Substitutions in an antibody Fv modelled against Veg protein

The target is Veg protein from the Terrabacteria group, possibly a single domain of it: MIEKIKNNLKEHLGEEVKIVFNSGRNRVEEYNAIITQMYNFVFVVKLIDGVNETKSFTYSDILTQTVEIQYQQK

The starting Fv, with VH and VL each numbered sequentially: VH: EVQLVESGGGVVQPGGSLRLSCAASGFTLNNYFMHWVRQAPGKGLEWVSVIYGGSDSAYYADSVKGRFSISRDDSKNSLYLQMNSLRTEDTALYYCAKDLNDPTIDSGEGYTALDVWGQGTTVTVSS VL: QSVLTQPPSASGTPGQRVTISCSGSSSNIGSYYVNWYQQLPGTAPKLLIYSNNKRPSGVPDRFSGSKSGTSASLAISGLQSEDEADYYCAAEDDSTPYVFGGGTKLTVL

Here is the predicted structure of the unmutated complex.
């Protein structure tokens, strides 16, 4: 499960993706971002919507569906 | 100038608690992965904990899970380690350290490297 | 989870080349970058090598790192008395965010 998530992300390193972050209490945030770096437990993205800032997410966040990655939107 | 200064160490009895602080200057702490590393007297380095930049996610060495809690306060640019249920084997010099991870570097596999260390703060757990 | 294995000690004479080994597994060195730290007596550790073989600013080029398979090596050429220190390899691991080797005490004779 985690390894499959890592492999999918690795195939899209440097690519633009859409990140859907469920912050709880029916709050959903969406980011357009580039996956820039992968570590053993987290990956780092660079946000492209207005402000060039970075965020990190754990692979477990994808597994628990706190974070969804939508690949190949261009 | 990039600096880290630890404080809050001391002598406590087993079962006691301490809170370590690490004041950062010269960089924005929340932009980087931040670590605690300890060194028992006469022993090697042991990684203790990390908190990841741009998130609240944290991980711990098995030896401290459930007893230690890492946190940060962005308004004070400071890192903390709350240590509960202390044991004699927790006796060590505790360092905070900054990860080199620079979000402007090329895409690829990340490289965790601790490029700035504080001087350490000593914790002694003794009855 | 496997620990990175280093020889507990190494020695050399001034001007010689010394290597310090670091043996791991596919769960750490085989999958992730290796770093090296130098700890002079009574001081905090200092990053010596990162990303397998890169030197931070201020580290002399007589320090070099390499990685092959699940092992890494730190080489110190032109050995100097001030190189007498403890040296640690480190890497990410599949089971824990970061691990250090046991350390090698280098003595300059």
């Amino acid at each position: 499960m985690i390894e499959k998530i890592k492999n999918n992300l690795k195939e899209h390193l440097g690519e633009e993706v859409k990140i859907v972050f469920n912050s709880g209490r029916n709050r959903v945030e969406e980011y357009n971002a580039i996956i820039t770096q992968m570590y053993n437990f987290v990956f780092v993205v660079k946000l492209i919507d207005g402000v060039n800032e970075t965020k990190s997410f754990t692979y477990s966040d994808i597994l628990t569906q706190t974070v969804e990655i939508q690949y190949q939107q261009k | 100038e990039v600096q880290l200064v630890e404080s809050g160490g001391g002598v406590v009895q087993p079962g006691g608690s301490l809170r370590l602080s690490c004041a950062a200057s010269g960089f924005t702490l929340n932009n980087y992965f931040m670590h605690w590393v300890r060194q028992a007297p006469g022993k090697g380095l042991e990684w203790v904990s990390v908190i990841y930049g741009g998130s609240d996610s944290a991980y711990y060495a098995d030896s401290v899970k459930g007893r230690f809690s890492i946190s940060r306060d962005d308004s004070k640019n400071s890192l903390y380690l709350q240590m509960n249920s202390l044991r004699t084997e927790d006796t060590a010099l505790y360092y905070c350290a900054k990860d080199l991870n620079d979000p402007t570097i090329d895409s690829g596999e990340g490289y965790t490297a601790l490029d700035v260390w504080g001087q350490g703060t000593t914790v002694t757990v003794s009855s | 989870q496997s620990v990175l294995t280093q020889p507990p000690s190494a020695s050399g004479t001034p001007g010689q080349r010394v290597t310090i080994s670091c043996s791991g597994s596919s769960s750490n060195i085989g999958s992730y970058y290796v770093n090296w730290y130098q700890q002079l007596p009574g001081t905090a550790p200092k990053l010596l090598i990162y990303s397998n073989n890169k030197r931070p600013s201020g580290v002399p080029d007589r320090f070099s790192g390499s990685k092959s398979g699940t092992s890494a090596s730190l080489a110190i050429s032109g050995l100097q008395s001030e190189d007498e220190a403890d040296y640690y390899c480190a890497a990410e691991d599949d089971s824990t965010p970061y691990v250090f080797g046991g350390g090698t005490k280098l003595t300059v004779l």

All structures and effects described here come from computational prediction, and none has been confirmed by experiment.

The first variant combines VH p.Phe33Tyr with VH p.Asp102Asn, and its predicted binding is much weaker than that of the starting design, our initial reference. VH Phe33, in CDR-H1, rests against target Tyr39, Val42 and Val44, while VH Asp102, in CDR-H3, only grazes target Gln37. The variant cannot be placed reliably on the target. A new hydroxyl may be unwelcome in that hydrophobic patch, but the lost charge could also matter.

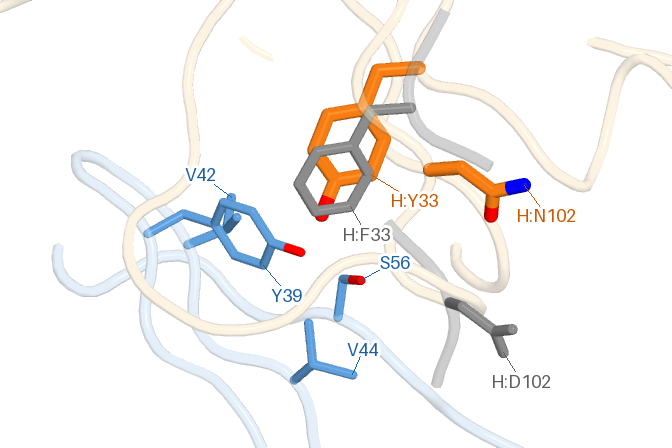
VH p.Phe33Tyr and p.Asp102Asn with target Tyr39, Val42, Val44 and Ser56, showing old side chains in gray, new ones in orange and target residues in blue. These views use one predicted model apiece and draw its polar contacts as dashes; the text goes by what most predictions agree on, which may be fewer bonds.

VL p.Tyr32Leu, in CDR-L1, leaves predicted binding about the same. Leucine lies against target Asn40 as tyrosine does, suggesting that this contact needs no aromatic ring. A few contacts elsewhere disappear, including the hydrogen bond from VH Ser55 to target Ser56, at no evident cost. The reference keeps tyrosine.

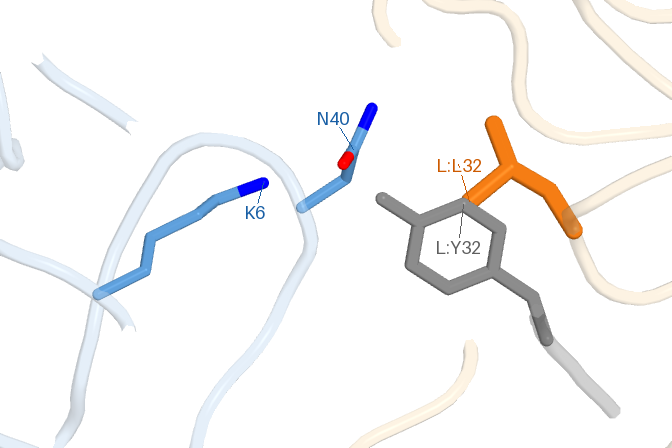
VL p.Tyr32Leu with target Lys6 and Asn40.

With VL p.Glu92Thr, predicted binding is far weaker. In the reference, this CDR-L3 glutamate sits against target Asn40 and hydrogen-bonds to its backbone. Threonine yields no dependable model of the complex, so the cause is uncertain. Losing the carboxylate, or introducing a branch close to the loop's backbone, may disturb the site. Glutamate stays.

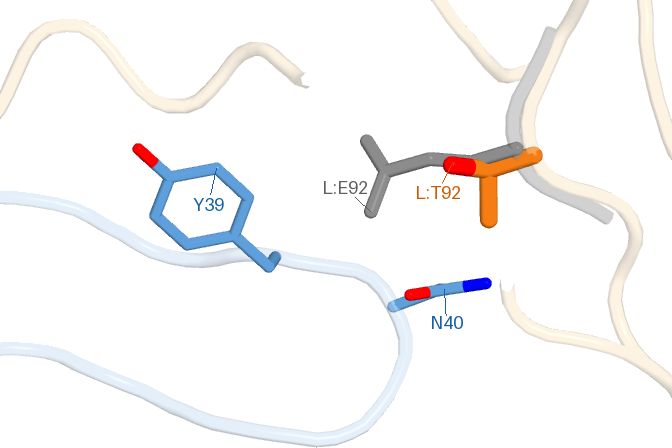
VL p.Glu92Thr laid onto the reference pose, with target Tyr39 and Asn40.

VH p.Phe33Trp weakens predicted binding. Tryptophan still meets target Tyr39 and Val44 but loses Val42, and VH Pro103 comes away from target Thr54. The larger ring system probably fits this patch less well than phenylalanine, which is retained. More hydrophobic surface helps only if its shape matches the surface opposite.

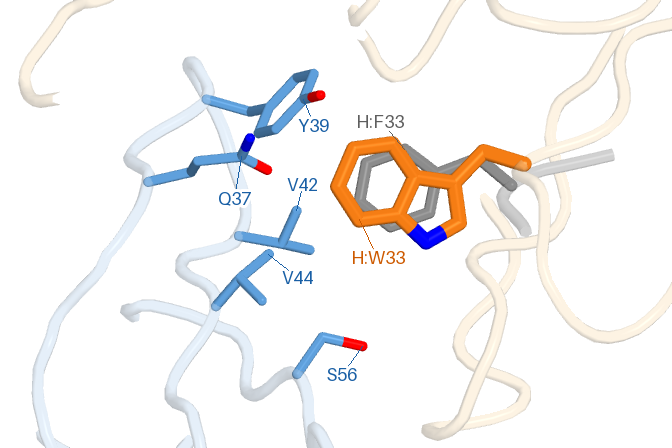
VH p.Phe33Trp with target Gln37, Tyr39, Val42, Val44 and Ser56.

Predicted binding is much weaker for VH p.Tyr52Ile. The original CDR-H2 tyrosine covers target Val42, and with isoleucine the model finds no convincing arrangement of the complex. A branched aliphatic side chain may be unable to replace the flat ring, although there are no trustworthy new contacts to check this against. The reference is unchanged.

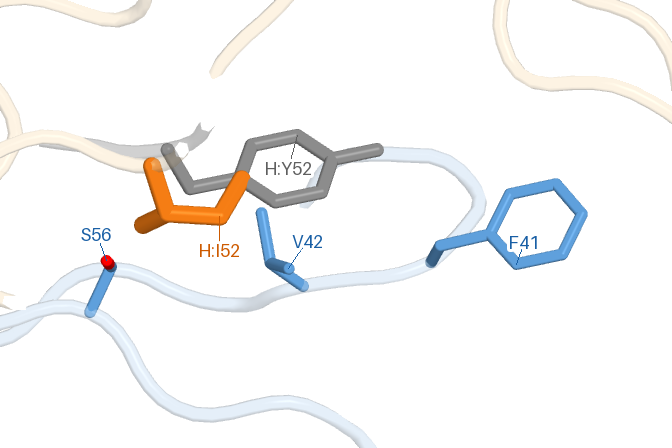
VH p.Tyr52Ile laid onto the reference pose, with target Phe41, Val42 and Ser56.

VH p.Gly110Ala, in CDR-H3, gives stronger predicted binding. Glycine offers a backbone hydrogen bond to the backbone of target Met38. Alanine preserves it and adds contact with target Gln37 and Tyr39. VH Asp99 now touches and hydrogen-bonds to target Tyr39, while VH Ser107 leaves target Thr36. The methyl group plausibly fills a small gap and may also restrain the loop. This variant becomes the reference.

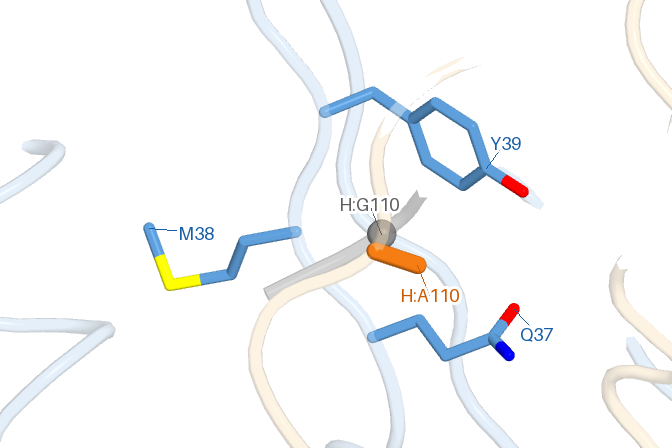
VH p.Gly110Ala with target Gln37, Met38 and Tyr39.

VL p.Glu92Asp makes little difference to predicted binding. The shorter aspartate remains against target Asn40 but no longer hydrogen-bonds to its backbone, so that bond appears dispensable. Taken with the threonine result, this suggests that an acidic side chain, or the absence of threonine's branch, matters more than reach. The reference keeps glutamate.

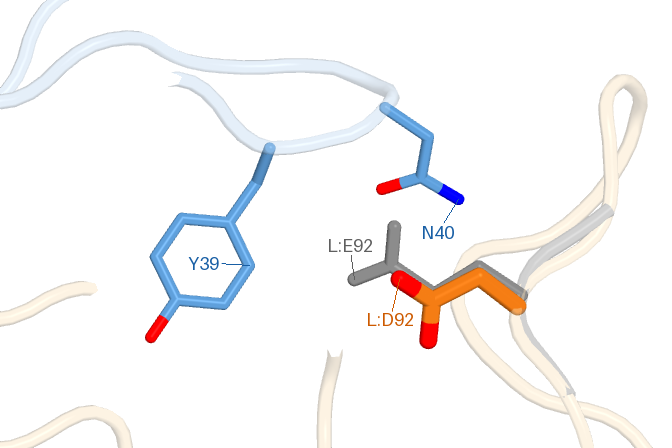
VL p.Glu92Asp with target Tyr39 and Asn40.

Predicted binding is stronger with VH p.Asp99Ile, in CDR-H3. Isoleucine gives up aspartate's hydrogen bond to target Tyr39 but stays against that residue, joined now by VH Thr112. VH Tyr59 reaches target Thr58 and VL Tyr32 hydrogen-bonds to target Lys6. Meanwhile, VH Glu109 loses its salt bridge to target Lys10 and VH Ala110 leaves target Gln37. Burying a carboxylate costs hydration energy, so a nonpolar neighbor may suit the aromatic ring better. The new reference carries VH Ile99 and Ala110.

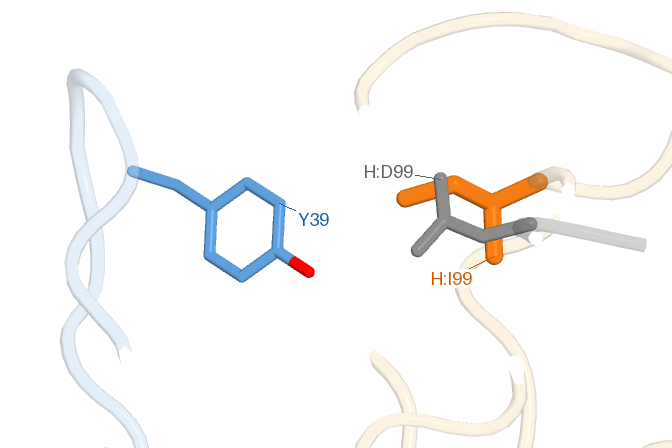
VH p.Asp99Ile with target Tyr39.

Pairing VH p.Tyr59Thr with VH p.Asn101Pro leads to weaker predicted binding. VH Tyr59, in CDR-H2, lies against target Phe41 and Thr58, and VH Asn101, in CDR-H3, brushes target Gln37 and Tyr39. Neither replacement holds a consistent contact, and VH Ile99 loses target Tyr39. Removing the ring and constraining the loop with proline are both plausible causes. Neither substitution is kept.

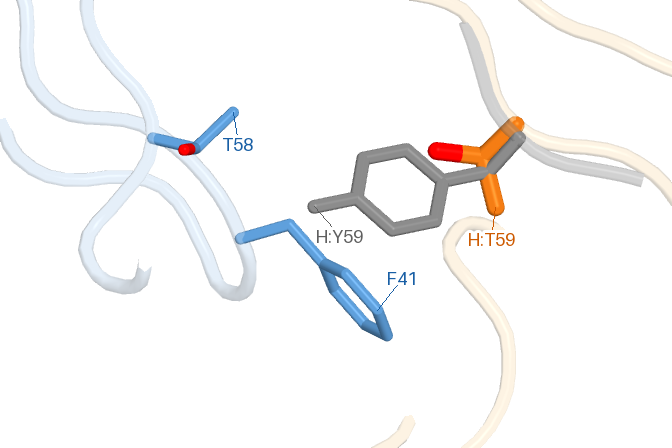
VH p.Tyr59Thr with target Phe41 and Thr58.

For VL p.Thr96Ile, predicted binding is essentially unchanged. This CDR-L3 position hydrogen-bonds to target Asn40 through its backbone, which isoleucine can do as readily as threonine. The contact between VH Tyr59 and target Thr58 disappears without an apparent penalty. The reference stays as it is.

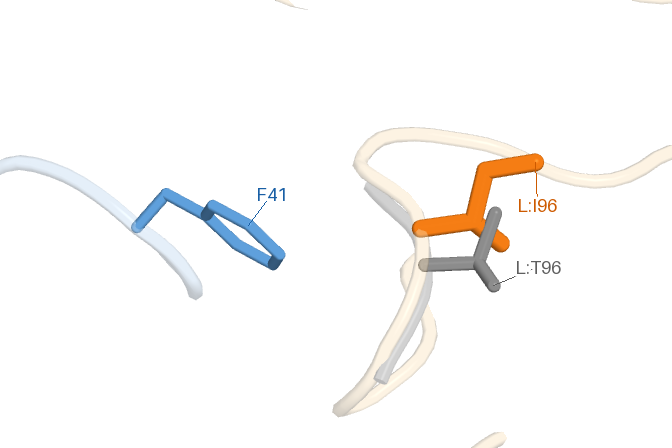
VL p.Thr96Ile with target Phe41.

VH p.Tyr111Arg, in CDR-H3, has no appreciable effect on predicted binding. Both side chains make only glancing contact with target Tyr39, which probably explains why exchanging an aromatic ring for a positive charge matters so little. Tyrosine remains in the reference.

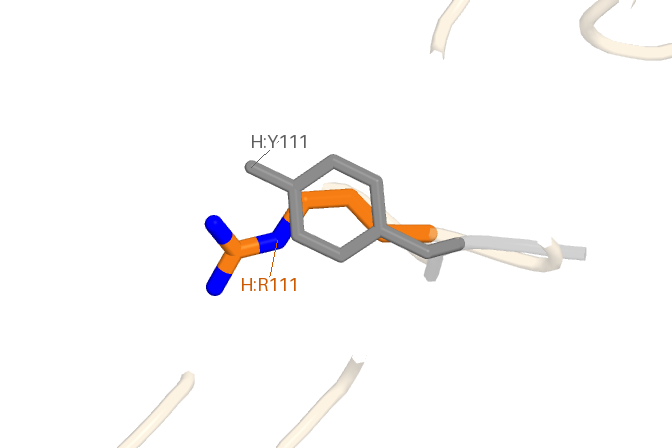
VH p.Tyr111Arg, with no target residue close enough to be drawn.

Predicted binding holds level with VL p.Ser95Gly, in CDR-L3. Serine and glycine each just skim target Phe41, and the other contacts are undisturbed. The serine side chain seems to contribute little, and the substitution is not carried forward.

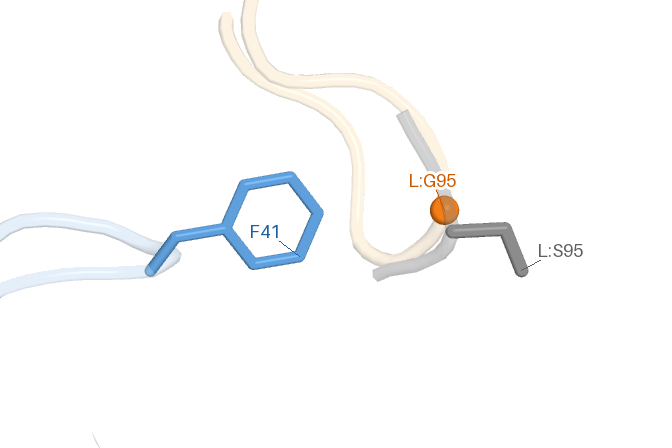
VL p.Ser95Gly with target Phe41.

Together, VL p.Ser95Tyr and VL p.Thr96Leu leave predicted binding much as it was. Despite its size, VL Tyr95 makes hardly any contact with target Phe41, and VL Leu96 preserves the backbone hydrogen bond to target Asn40. Elsewhere, VH Ala110 regains target Gln37, while hydrogen bonds from VH Ser55 to target Ser56 and from VL Tyr32 to target Lys6 are lost. Both substituted positions appear tolerant, and the reference stands.

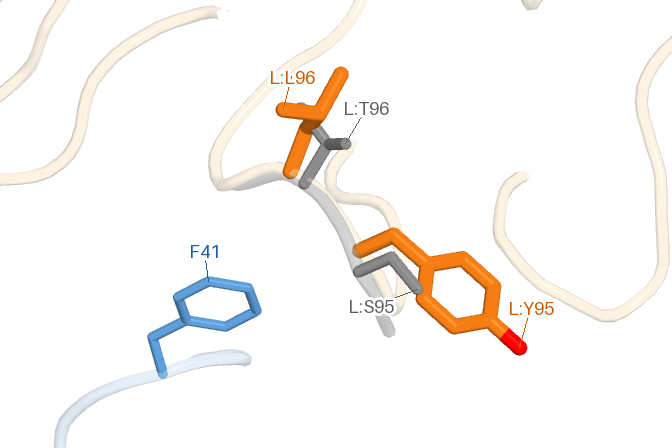
VL p.Ser95Tyr and p.Thr96Leu with target Phe41.

The combination of VH p.Ala110Gln and VL p.Tyr32Leu has weaker predicted binding. Glutamine still touches target Tyr39, but VH Ile99 no longer does. Leucine stays against target Asn40 and cannot make tyrosine's hydrogen bond to target Lys6, and VL Glu92 loses its bond to the backbone of target Asn40. Since leucine was tolerated earlier, crowding by glutamine is a reasonable suspect. That earlier test used a different reference, however, so the blame remains uncertain. The pair is dropped.

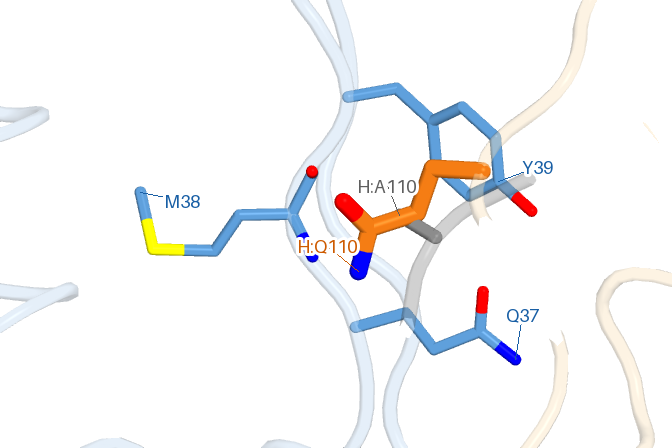
VH p.Ala110Gln with target Gln37, Met38 and Tyr39.

VL p.Asp93Pro, in CDR-L3, makes predicted binding weaker. The position's own backbone hydrogen bond to target Asn40 survives, but the one from VL Pro97 is lost, as are contacts with target Lys6 and Thr58. Proline restricts backbone angles and may distort the loop around target Asn40, so even a backbone contact does not leave the choice of side chain entirely free. Aspartate is retained.

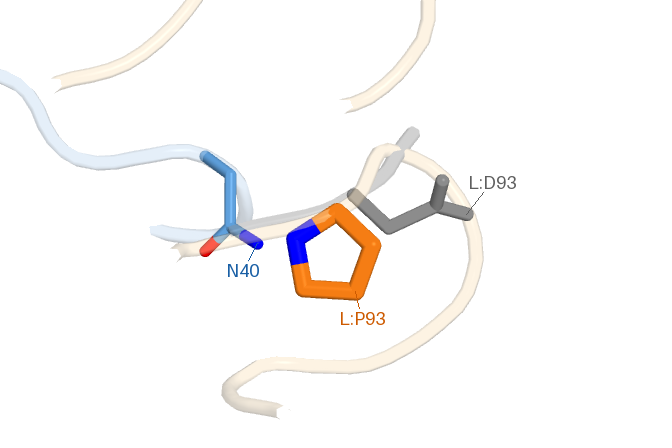
VL p.Asp93Pro with target Asn40.

When VH p.Phe33Ile accompanies VH p.Ile105Gly, predicted binding is weaker. VH Ile33 reaches target Tyr39 but neither Val42 nor Val44, and VH Gly105, in CDR-H3, loses isoleucine's faint contact with target Lys46. VH Tyr52 gains contact with target Tyr39. Poorer coverage of the valines would fit the tryptophan result, though a more flexible CDR-H3 could contribute too. The reference keeps both original residues.

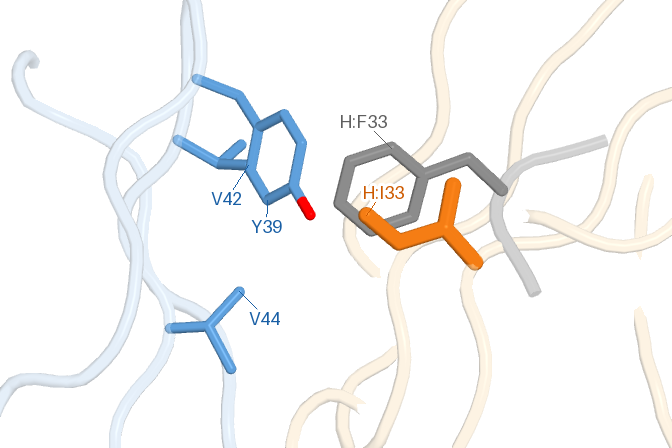
VH p.Phe33Ile with target Tyr39, Val42 and Val44.

VH p.Gly53Ala together with VL p.Thr96Ile produces stronger predicted binding. In CDR-H2, alanine keeps glycine's backbone hydrogen bond to target Ser56, adds backbone-to-backbone bonding with that residue and touches target Thr54. VL Ile96 maintains its backbone bond to target Asn40. VH Ser55 trades its hydrogen bond to target Ser56 for simple contact, and VH Ala110 regains target Gln37. Because VL p.Thr96Ile alone had little effect on this same reference, alanine probably supplies the gain by settling the loop against the target strand. Both substitutions enter the reference.

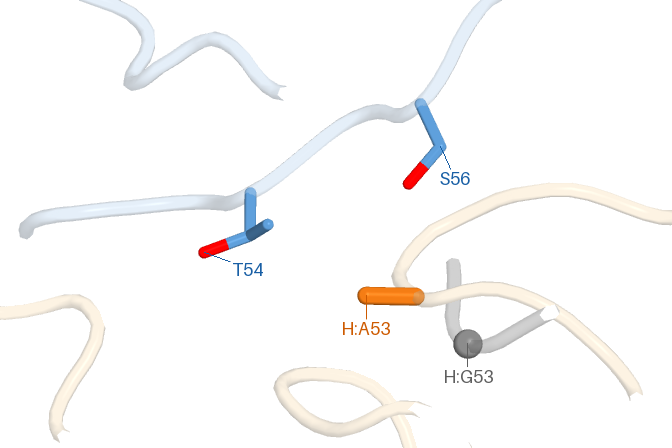
VH p.Gly53Ala with target Thr54 and Ser56.

With VH p.Tyr52Leu and VH p.Gly108His, predicted binding is far weaker. In the reference, VH Tyr52 covers target Val42, and VH Gly108, in CDR-H3, pairs its backbone with that of target Thr36. The variant has no reliable modelled position on the target. Leucine removes the ring, as isoleucine did, and histidine may crowd a close backbone approach, but their effects cannot be separated. Neither is adopted.

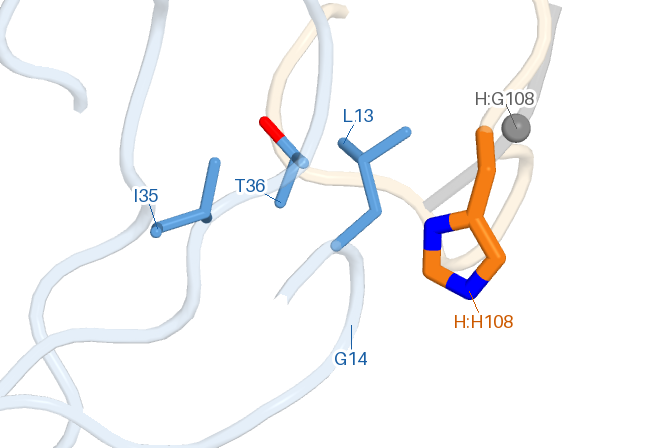
VH p.Gly108His with target Leu13, Gly14, Ile35 and Thr36.

The best design overall carries VH p.Gly53Ala, p.Asp99Ile and p.Gly110Ala, together with VL p.Thr96Ile. Its predicted binding is much stronger than that of the starting Fv, and its interface is modelled with confidence.

Its sequence is: VH: EVQLVESGGGVVQPGGSLRLSCAASGFTLNNYFMHWVRQAPGKGLEWVSVIYAGSDSAYYADSVKGRFSISRDDSKNSLYLQMNSLRTEDTALYYCAKILNDPTIDSGEAYTALDVWGQGTTVTVSS VL: QSVLTQPPSASGTPGQRVTISCSGSSSNIGSYYVNWYQQLPGTAPKLLIYSNNKRPSGVPDRFSGSKSGTSASLAISGLQSEDEADYYCAAEDDSIPYVFGGGTKLTVL

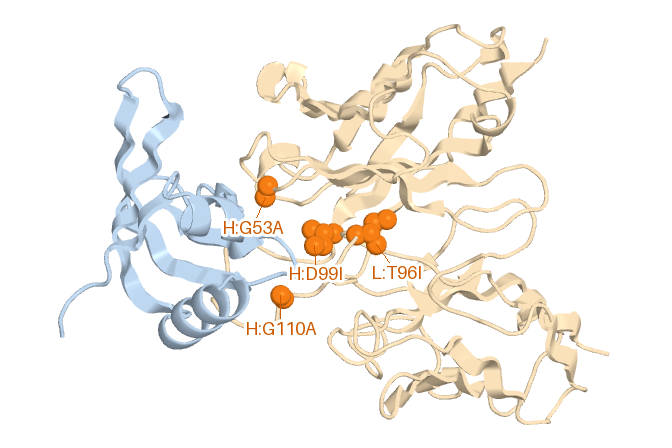
The whole final complex, with the target in pale blue, the binder in pale orange and side chains that differ from the start as orange spheres.

The predictions favor a binder that closely covers target Tyr39, Phe41, Val42 and Val44. Phenylalanine at VH 33 spans the tyrosine and both valines, while nonpolar isoleucine at VH 99 suits target Tyr39 better than aspartate. Tyrosine is worth preserving at VH 52, over target Val42, and more tentatively at VH 59, beside target Phe41. Where loops approach the target's strands, the predictions favor small residues: alanine at VH 53 beside target Thr54 and Ser56, alanine at VH 110 beside target Gln37 and Tyr39, and probably glycine at VH 108 opposite target Thr36.

Around target Asn40, the predictions favor an acidic residue at VL 92 and an undisturbed CDR-L3 backbone at VL 93, 96 and 97. VL 95, VL 96 and VH 111 tolerate varied side chains, and the contacts with target Lys6, Lys10 and Thr58 appear expendable. The changes to avoid are reshaping the ring at VH 33, making VH 52 aliphatic, and placing threonine at VL 92 or proline at VL 93. Bulky residues at VH 108 and 110 and proline at VH 101 also merit caution, although each is tested only alongside another substitution.